Q: The target is ethyl tert-butyl ether degradation protein EthD from Mesorhizobium sp. L-2-11.

Target sequence: MIGCLRAVIPRMRDIDGWAFRPSFGRRRPTLRLVHSPFGQGMNQPMFTRTALFEGKILEGQEDAFFSAVEERLLPIWQRLPRVQDVRLYKPVRRDADAPEIFLVLEIDYPSIEAIEEAMASPERELAKSAHEAIMPMYEGRHYHLVSLRLANFLAASG

Starting minibinder: MTPSQEILAEFEEELEAYRARLAAAAPAERSDLWYDFANIYNYYKGKLLKRRRAFRERHEEGGEDMSGELAEVERLLAQLKGLLAEGLALEQQ

Computed backbone of the complex, before any changes:
């Protein structure tokens, strides 16, 4: 696991704790299936790798930044192996004492192993190169968390 | 040492850690190490830019003479960019 520990970034631990958690001899993994309210059609556990971009887009570069993300990065992210969904969010409000997040990226995967495969892929290398090209448009940093989906509810249209 | 100088000093430590990691890395790991270093650079650049904005506000709107602090931050930003270039040269070796 040794990679760059971005440990000087106080909000995140390195990813080795997520990708390499031991199984303690249980017959099923510690991860849980997404629970359906009706008990039928339960899906495989789903994981979301979330990137949070904390900081500020440079003055005058907001339109160019979002255009570059949507036109250059999004197509690459959609081609990552094992990707099930890609979602981009532009935060429009925050609590006064919350971190200044200017972009949220969510990518769904079926498993931790799928995330590891995506992170080792040629598509990941292209995404890193494209992202490095847009880093000058903002100040700040990005960091990740990987979440297990505990529930998913879609309200019916009335 | 001023708080602005401390920011540069912290990034200098990050460069030394990056140098050590890169020297020990397998070829396949080098692009991740550079990517992480570039992310760290952008973080420290942002810290200096935030200080510059605060000094500009005090100088232009607050009636204080912050010209020394502004000149220092500009010098430190230039030094920070030089350290990034050094990190790139290391990765390309």
């Amino acid at each position: 696991m040794i990679g760059c520990l971005r440990a000087v970034i106080p909000r995140m631990r390195d990813i080795d704790g997520w990708a390499f958690r031991p199984s303690f001899g249980r017959r099923r993994p510690t991860l849980r299936l997404v629970h359906s309210p009706f008990g039928q059609g339960m899906n495989q556990p789903m994981f979301t790798r979330t990137a949070l971009f904390e900081g500020k887009i440079l003055e005058g570069q907001e339109d160019a930044f979002f255009s570059a993300v949507e036109e250059r990065l999004l197509p690459i992210w959609q081609r990552l192996p094992r990707v099930q969904d890609v979602r981009l969010y532009k935060p429009v409000r925050r609590d006064a004492d919350a971190p200044e997040i200017f972009l949220v990226l969510e990518i769904d995967y079926p498993s931790i192993e799928a995330i590891e495969e995506a992170m080792a892929s040629p598509e990941r290398e292209l995404a890193k190169s494209a992202h490095e090209a847009i880093m000058p448009m903002y100040e700040g940093r990005h960091y990740h968390l990987v979440s297990l989906r505990l529930a998913n509810f879609l309200a019916a249209s009335g | 040492m001023t708080p602005s100088q401390e920011i540069l000093a912290e990034f200098e430590e990050e460069l030394e850690a990056y140098r050590a990691r890169l020297a020990a890395a397998a070829p396949a790991e080098r692009s991740d190490l550079w990517y992480d270093f570039a992310n760290i650079y952008n973080y420290y650049k942002g810290k200096l830019l935030k200080r510059r904005r605060a000094f500009r506000e005090r100088h232009e709107e607050g009636g204080e003479d912050m010209s020394g602090e502004l000149a220092e931050v500009e010098r430190l930003l230039a030094q920070l960019k030089g350290l990034l270039a050094e990190g790139l040269a290391l990765e390309q070796q």

A: All structures and binding effects here are computed rather than measured, and may be mistaken.

Q: Can Y43M+L49Y in the binder be regarded as beneficial for engaging the target?

A: Yes, it is predicted to be beneficial, and it becomes the parent, the design that new replacements build on. Both positions lie in helix 2. Met43 keeps tyrosine's backbone hydrogen bond to target Gly140 and its packing against Arg141, though not against Gly140. The larger Tyr49 reaches target Leu58 as well as Glu139. The binder shifts, its Lys45 engaging target Tyr138 and Glu139 while its Tyr35 leaves target Met135. Neither replacement can be credited alone.

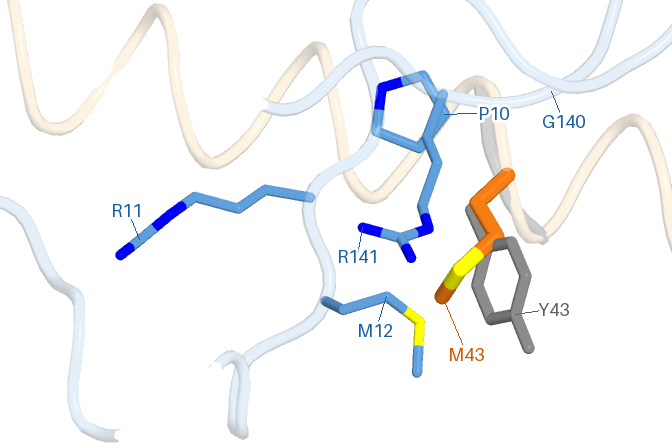
Y43M near target Gly140 and Arg141, with the old binder overlaid on the new pose, the old side chain gray, the new orange and target residues blue. In every panel, a dashed line is a polar contact in that particular model; a bond that most other predictions lack is treated as absent in the text.

Q: Is E14D+N39I a gain or a loss for binding?

A: Seemingly a large loss, with no reliable bound arrangement predicted. Glu14 in helix 1 has no lasting target contact, but Asn39 in helix 2 lies against target Arg141 and His142 and hydrogen-bonds to the latter, including its backbone. An isoleucine side chain cannot make those bonds, so N39I is the likelier cause, though it is not tested separately.

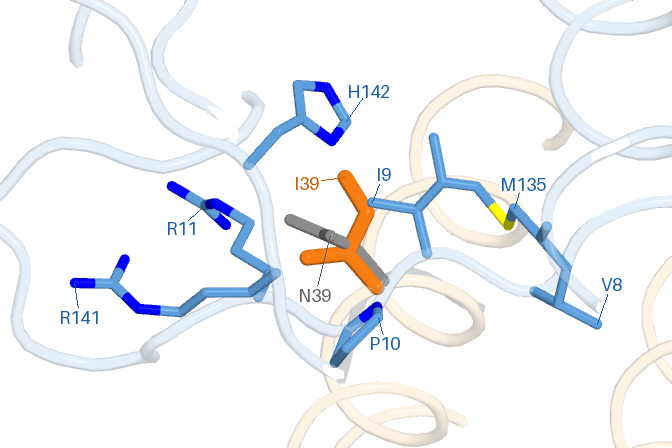
N39I overlaid on the parent's pose, near target Arg141 and His142.

Q: Choose one label for W34R: beneficial, detrimental, or neutral.

A: Beneficial, by prediction, and this variant is the new parent. Trp34 in helix 2 hydrogen-bonds to target Glu132. Arginine turns that into a salt bridge as the binder repositions. A flexible, positive side chain probably suits this carboxylate better than a neutral ring does.

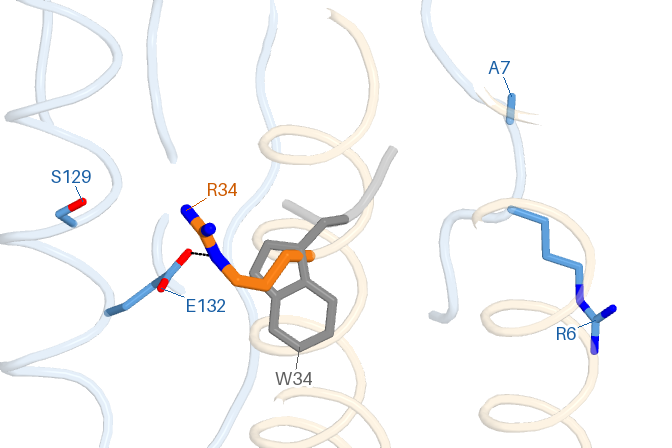
W34R beside target Ser129 and Glu132.

Q: Would you expect N42F to destabilise the complex?

A: Yes, it is predicted to be greatly destabilised. Asn42, midway along helix 2, nestles against target Met135 and Tyr138 and hydrogen-bonds to their backbone, while its own backbone bonds to target Gly140. The variant cannot be placed with confidence, plausibly because phenylalanine removes the polar amide and adds bulk where the chains come close.

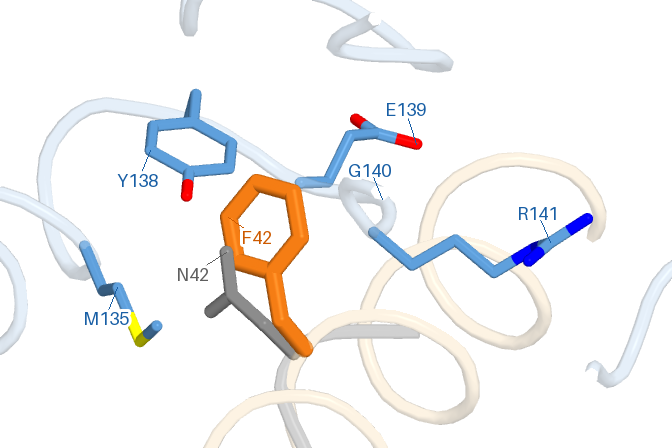
N42F overlaid on the parent's pose, near target Met135, Tyr138 and Gly140.

Q: How does A38I affect recognition of the target?

A: Predicted recognition suffers. Ala38 in helix 2 rests on target Met135, and isoleucine reaches Glu132 too. But the binder moves: its Asn42 gains a bond to the target backbone at Gly140 while losing the one at Met135 and its packing against Tyr138. Binder Lys45 also loses its bond to target Tyr138. The extra bulk seems to cost the neighbours more than it adds.

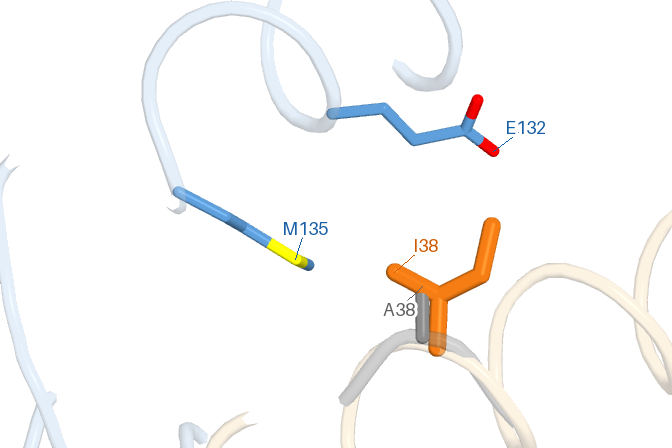
A38I beside target Glu132 and Met135.

Q: Can L80M be regarded as beneficial?

A: No, it is predicted to be inconsequential, and the parent stays. The pose changes, but neither leucine nor methionine at this helix 3 position keeps contact with the target, which may explain why the hydrophobic exchange matters so little.

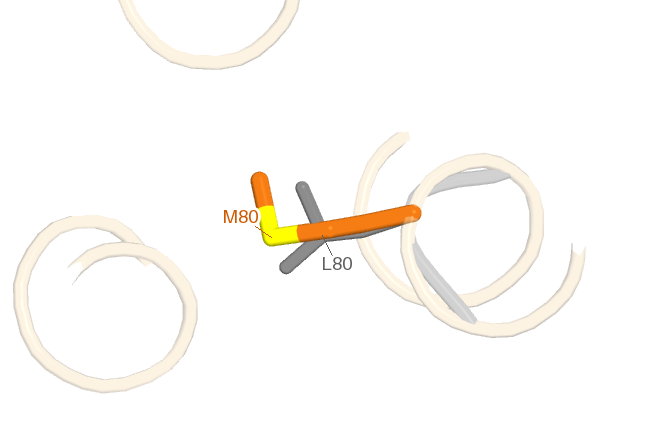
L80M, with the old binder overlaid on the new pose and no target residue near enough to show.

Q: In your view, is D32Y+K45N a gain or a loss?

A: A heavy predicted loss, leaving no dependable pose. In the parent's helix 2, Asp32 forms salt bridges with target Arg124 and Lys128, while binder Lys45 bonds to the backbone of target Met135 and Tyr138 and lies against Glu139. Tyrosine lacks the negative charge, and asparagine may be too short to stand in for lysine. Either or both could be responsible.

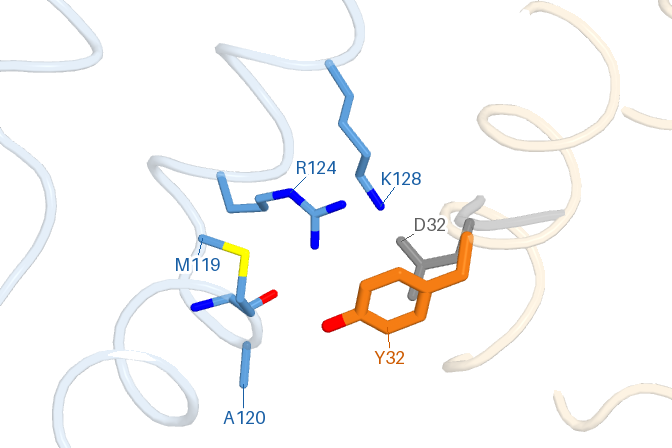
D32Y overlaid on the parent's pose, near target Arg124 and Lys128.

Q: Which label fits N42Y: beneficial, detrimental, or neutral?

A: Strongly detrimental in the prediction, with no convincing placement on the target. Tyrosine offers a hydroxyl, yet fails as phenylalanine does. A polar group at the tip of a large ring apparently cannot replace the compact amide through which binder Asn42 holds the target backbone.

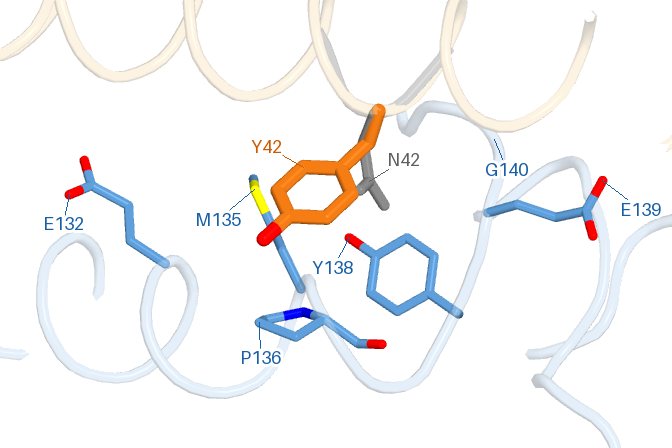
N42Y overlaid on the parent's pose, near target Met135, Pro136 and Tyr138.

Q: Would you expect G46Y to destabilise the complex?

A: Yes, severe destabilisation is predicted, and the binding geometry becomes uncertain. Gly46 in helix 2 only grazes target Glu139, so lost contacts explain little. More likely, having no side chain lets the helix approach the target loop, and tyrosine gets in the way.

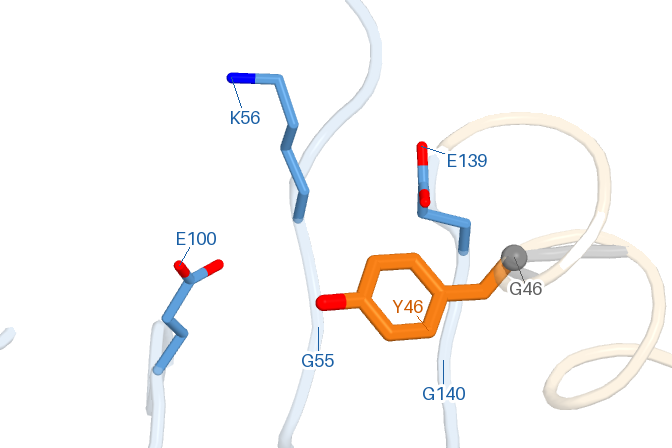
G46Y overlaid on the parent's pose, near target Lys56, Glu139 and Gly140.

Q: What does K45L do to recognition?

A: Modelled recognition suffers badly. Binder Lys45 donates hydrogen bonds to the backbone of target Met135 and Tyr138 and leans on Glu139, whereas leucine makes no persistent contact. The binder shifts, and its Asn42 stops packing against target Tyr138. These backbone carbonyls appear to need a long hydrogen-bond donor.

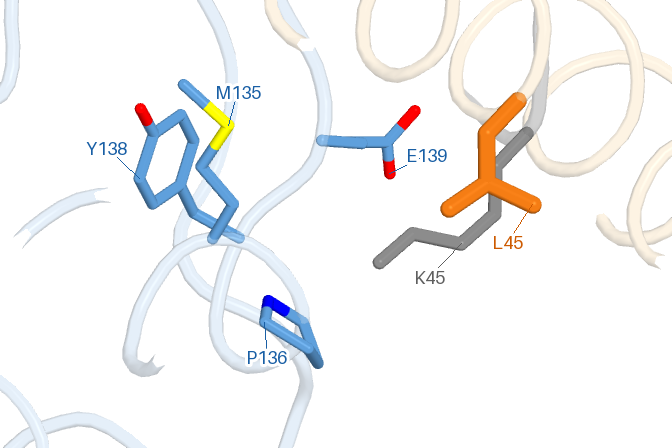
K45L near target Met135, Tyr138 and Glu139.

Q: Can E13Q+Y35F be considered beneficial for engagement?

A: Yes, the prediction is beneficial, and both replacements carry forward. Position 13 in helix 1 has no regular target contact either way. Phe35 in helix 2 keeps tyrosine's packing against target Lys128, His131, Glu132 and His142 but gives up the hydrogen bonds to the histidines. The pose adjusts, and binder Asn42 loses its packing against target Tyr138. The hydroxyl looks dispensable, but the contacts do not explain the gain or show which replacement supplies it.

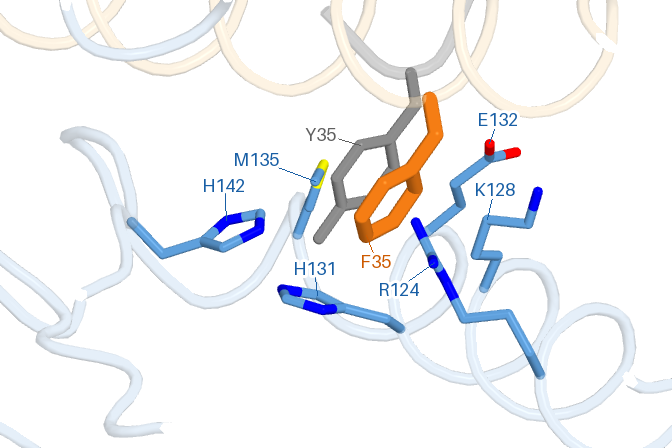
Y35F among target Lys128, His131, Glu132 and His142.

Q: Is A38V+K45R+R51Q+L88K a gain or a loss for binding?

A: A predicted gain, making this the parent. In helix 2, Val38 touches target Glu132 and Met135, as alanine does by this stage. Arg45 keeps lysine's bonds to the backbone of target Met135 and Tyr138, adds one to Pro136, and lies against Pro136 instead of Glu139. Binder position 51 stays out of contact. In helix 3, Lys88 forms a salt bridge with target Glu132, where leucine had no partner.

As the binder resettles, its Asp32 moves away from the like-charged target Glu125, its Phe35 leaves target Glu132, and its Asn42 bonds to target Gly140 through the side chain instead of the backbone. The new polar contacts plausibly help, but no replacement is isolated.

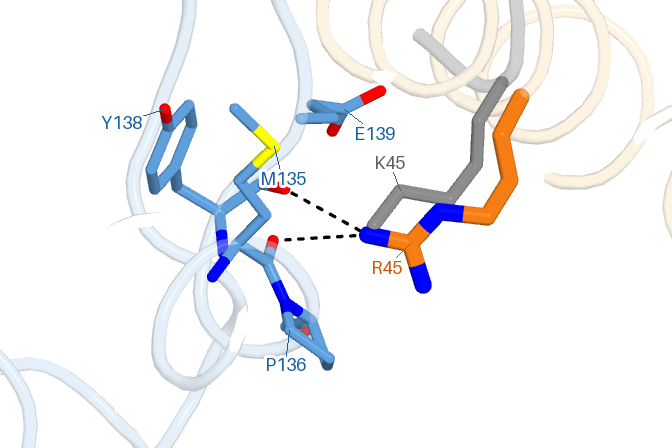
K45R beside target Met135, Pro136, Tyr138 and Glu139.

Q: Choose a label for R53E: beneficial, detrimental, or neutral.

A: Detrimental, as modelled. Arg53 in helix 2 forms a salt bridge with target Glu139 despite sitting near the positive Lys56. Glutamate engages neither. The binder also shifts, bringing its Asp32 back near target Glu125 and breaking the bond from its Arg45 to target Pro136. The salt bridge seems worth the nearby repulsion.

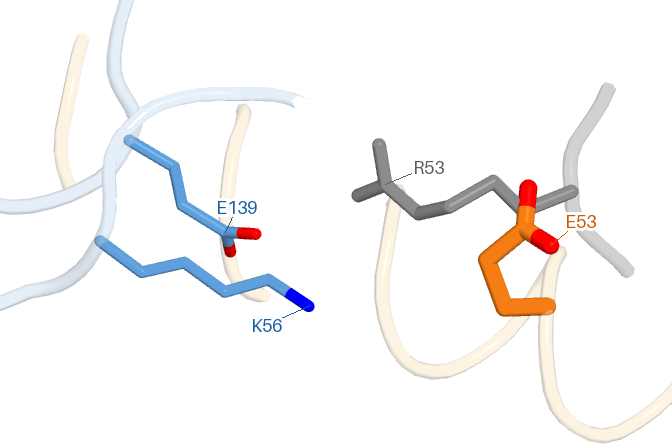
R53E near target Lys56 and Glu139.

Q: Would you expect N42Y+M43R to destabilise the complex?

A: Yes, the predicted complex is far less stable, with no trustworthy pose. Binder Asn42 now bonds to the target backbone at Met135, Tyr138 and Gly140, and N42Y alone was already very damaging in an earlier parent. Replacing binder Met43 with arginine could also put a positive charge against target Arg141, but its share cannot be separated.

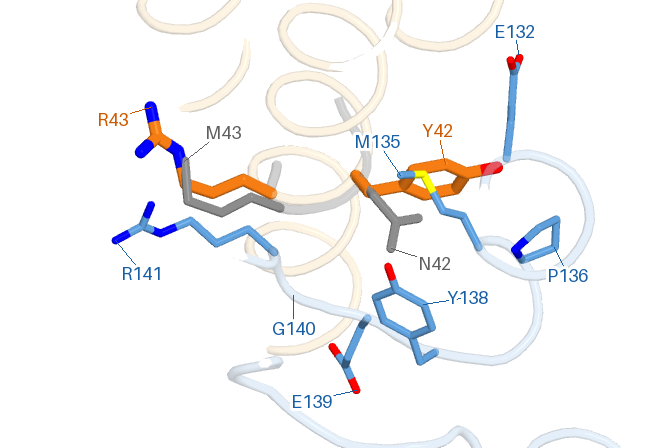
N42Y+M43R overlaid on the parent's pose, near target Met135, Tyr138, Gly140 and Arg141.

Q: How does F35L+R45K+G46A+R53Y affect recognition?

A: Computed recognition suffers greatly, and no clear binding mode emerges. Leu35 removes the ring lying against target Lys128, His131, Met135 and His142. Binder Lys45 may forfeit arginine's bond to target Pro136, Ala46 may crowd the target loop, and Tyr53 cannot form the salt bridge to target Glu139. The damage cannot be apportioned from this variant.

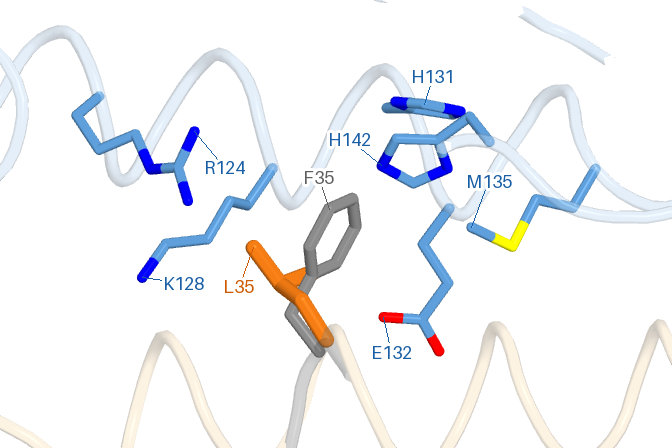
F35L overlaid on the parent's pose, near target Lys128, His131, Met135 and His142.

Q: Can F35Y+M43Q+K50L+K88A be regarded as beneficial?

A: No, it is predicted to be highly detrimental. Binder Tyr35 regains hydrogen bonds to target His131 and His142 and trades packing against Met135 for Glu132. In the same helix, Gln43 keeps methionine's contacts, and Leu50 just brushes target Glu139, which lysine did not engage. Binder Ala88 loses the salt bridge to target Glu132. That is the clearest loss, but the contacts do not fully account for so large a drop.

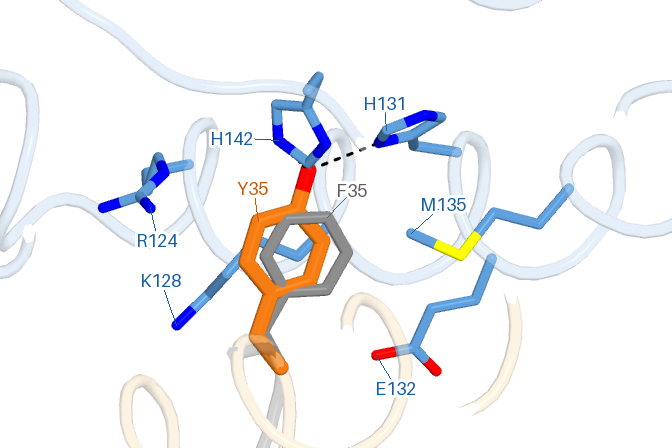
F35Y among target Lys128, His131, Glu132 and His142.

Q: Is F35L on its own a gain or a loss?

A: A large predicted loss. Binder Phe35 spans target Lys128, His131, Met135 and His142, whereas leucine reaches only Lys128. Binder Asn42 also loses its bond to target Gly140. Hydrophobicity alone seems insufficient: it probably takes a broad, flat ring to bridge the target's helix and neighbouring strand.

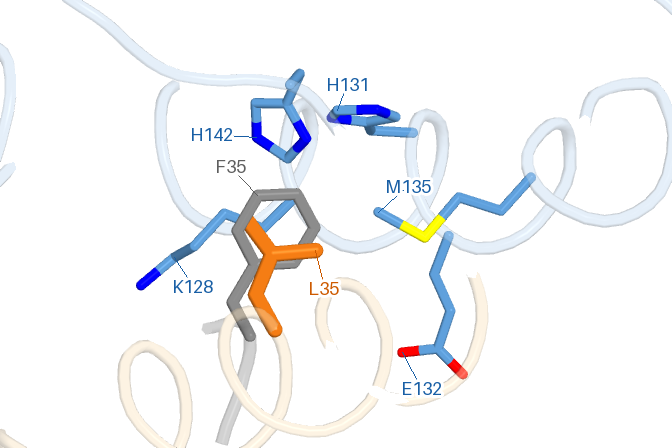
F35L near target Lys128, His131, Met135 and His142.

Q: Which design comes out best overall?

A: The parent carrying E13Q+W34R+Y35F+A38V+Y43M+K45R+L49Y+R51Q+L88K. It is predicted to bind far better than the starting design, with a confidently modelled interface.

Its sequence: MTPSQEILAEFEQELEAYRARLAAAAPAERSDLRFDFVNIYNMYRGKLYKQRRAFRERHEEGGEDMSGELAEVERLLAQLKGLLAEGKALEQQ

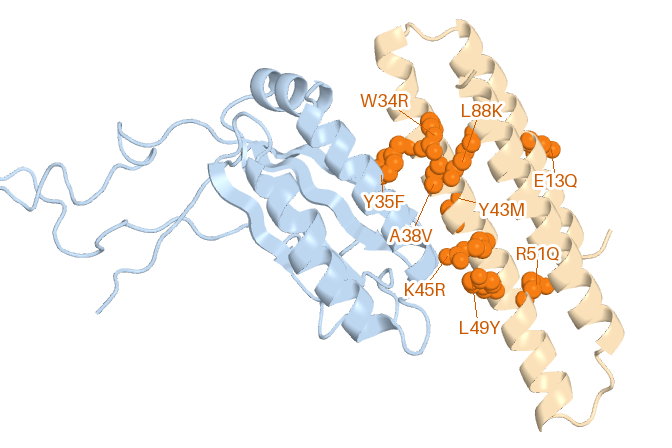
The whole final complex, with the target pale blue, the binder pale orange and side chains that differ from the start as orange spheres.

Q: What does this target want from a binder?

A: The predictions favor an interface carried by helix 2. At its centre, Phe35 lays an aromatic ring against the target's histidines, Asn39 bonds to target His142, and compact Asn42 and a long donor such as Arg45 hold the target backbone between Met135 and Gly140. Binder Val38, Met43 and Tyr49 add packing, though each arrived alongside other replacements.

Around that centre, they favor complementary polar groups: binder Ser31 for target Glu125 and Lys128, binder Asp32 for target Arg124 and Lys128, binder Arg34 and Lys88 for target Glu132, and binder Arg53 for target Glu139.

They disfavor aromatic rings at binder positions 42 and 46, leucine at 35 or 45, isoleucine at 38 and a negative charge at 53. Replacing binder Asp32 or Asn39 also looks risky, although that evidence comes only from paired replacements.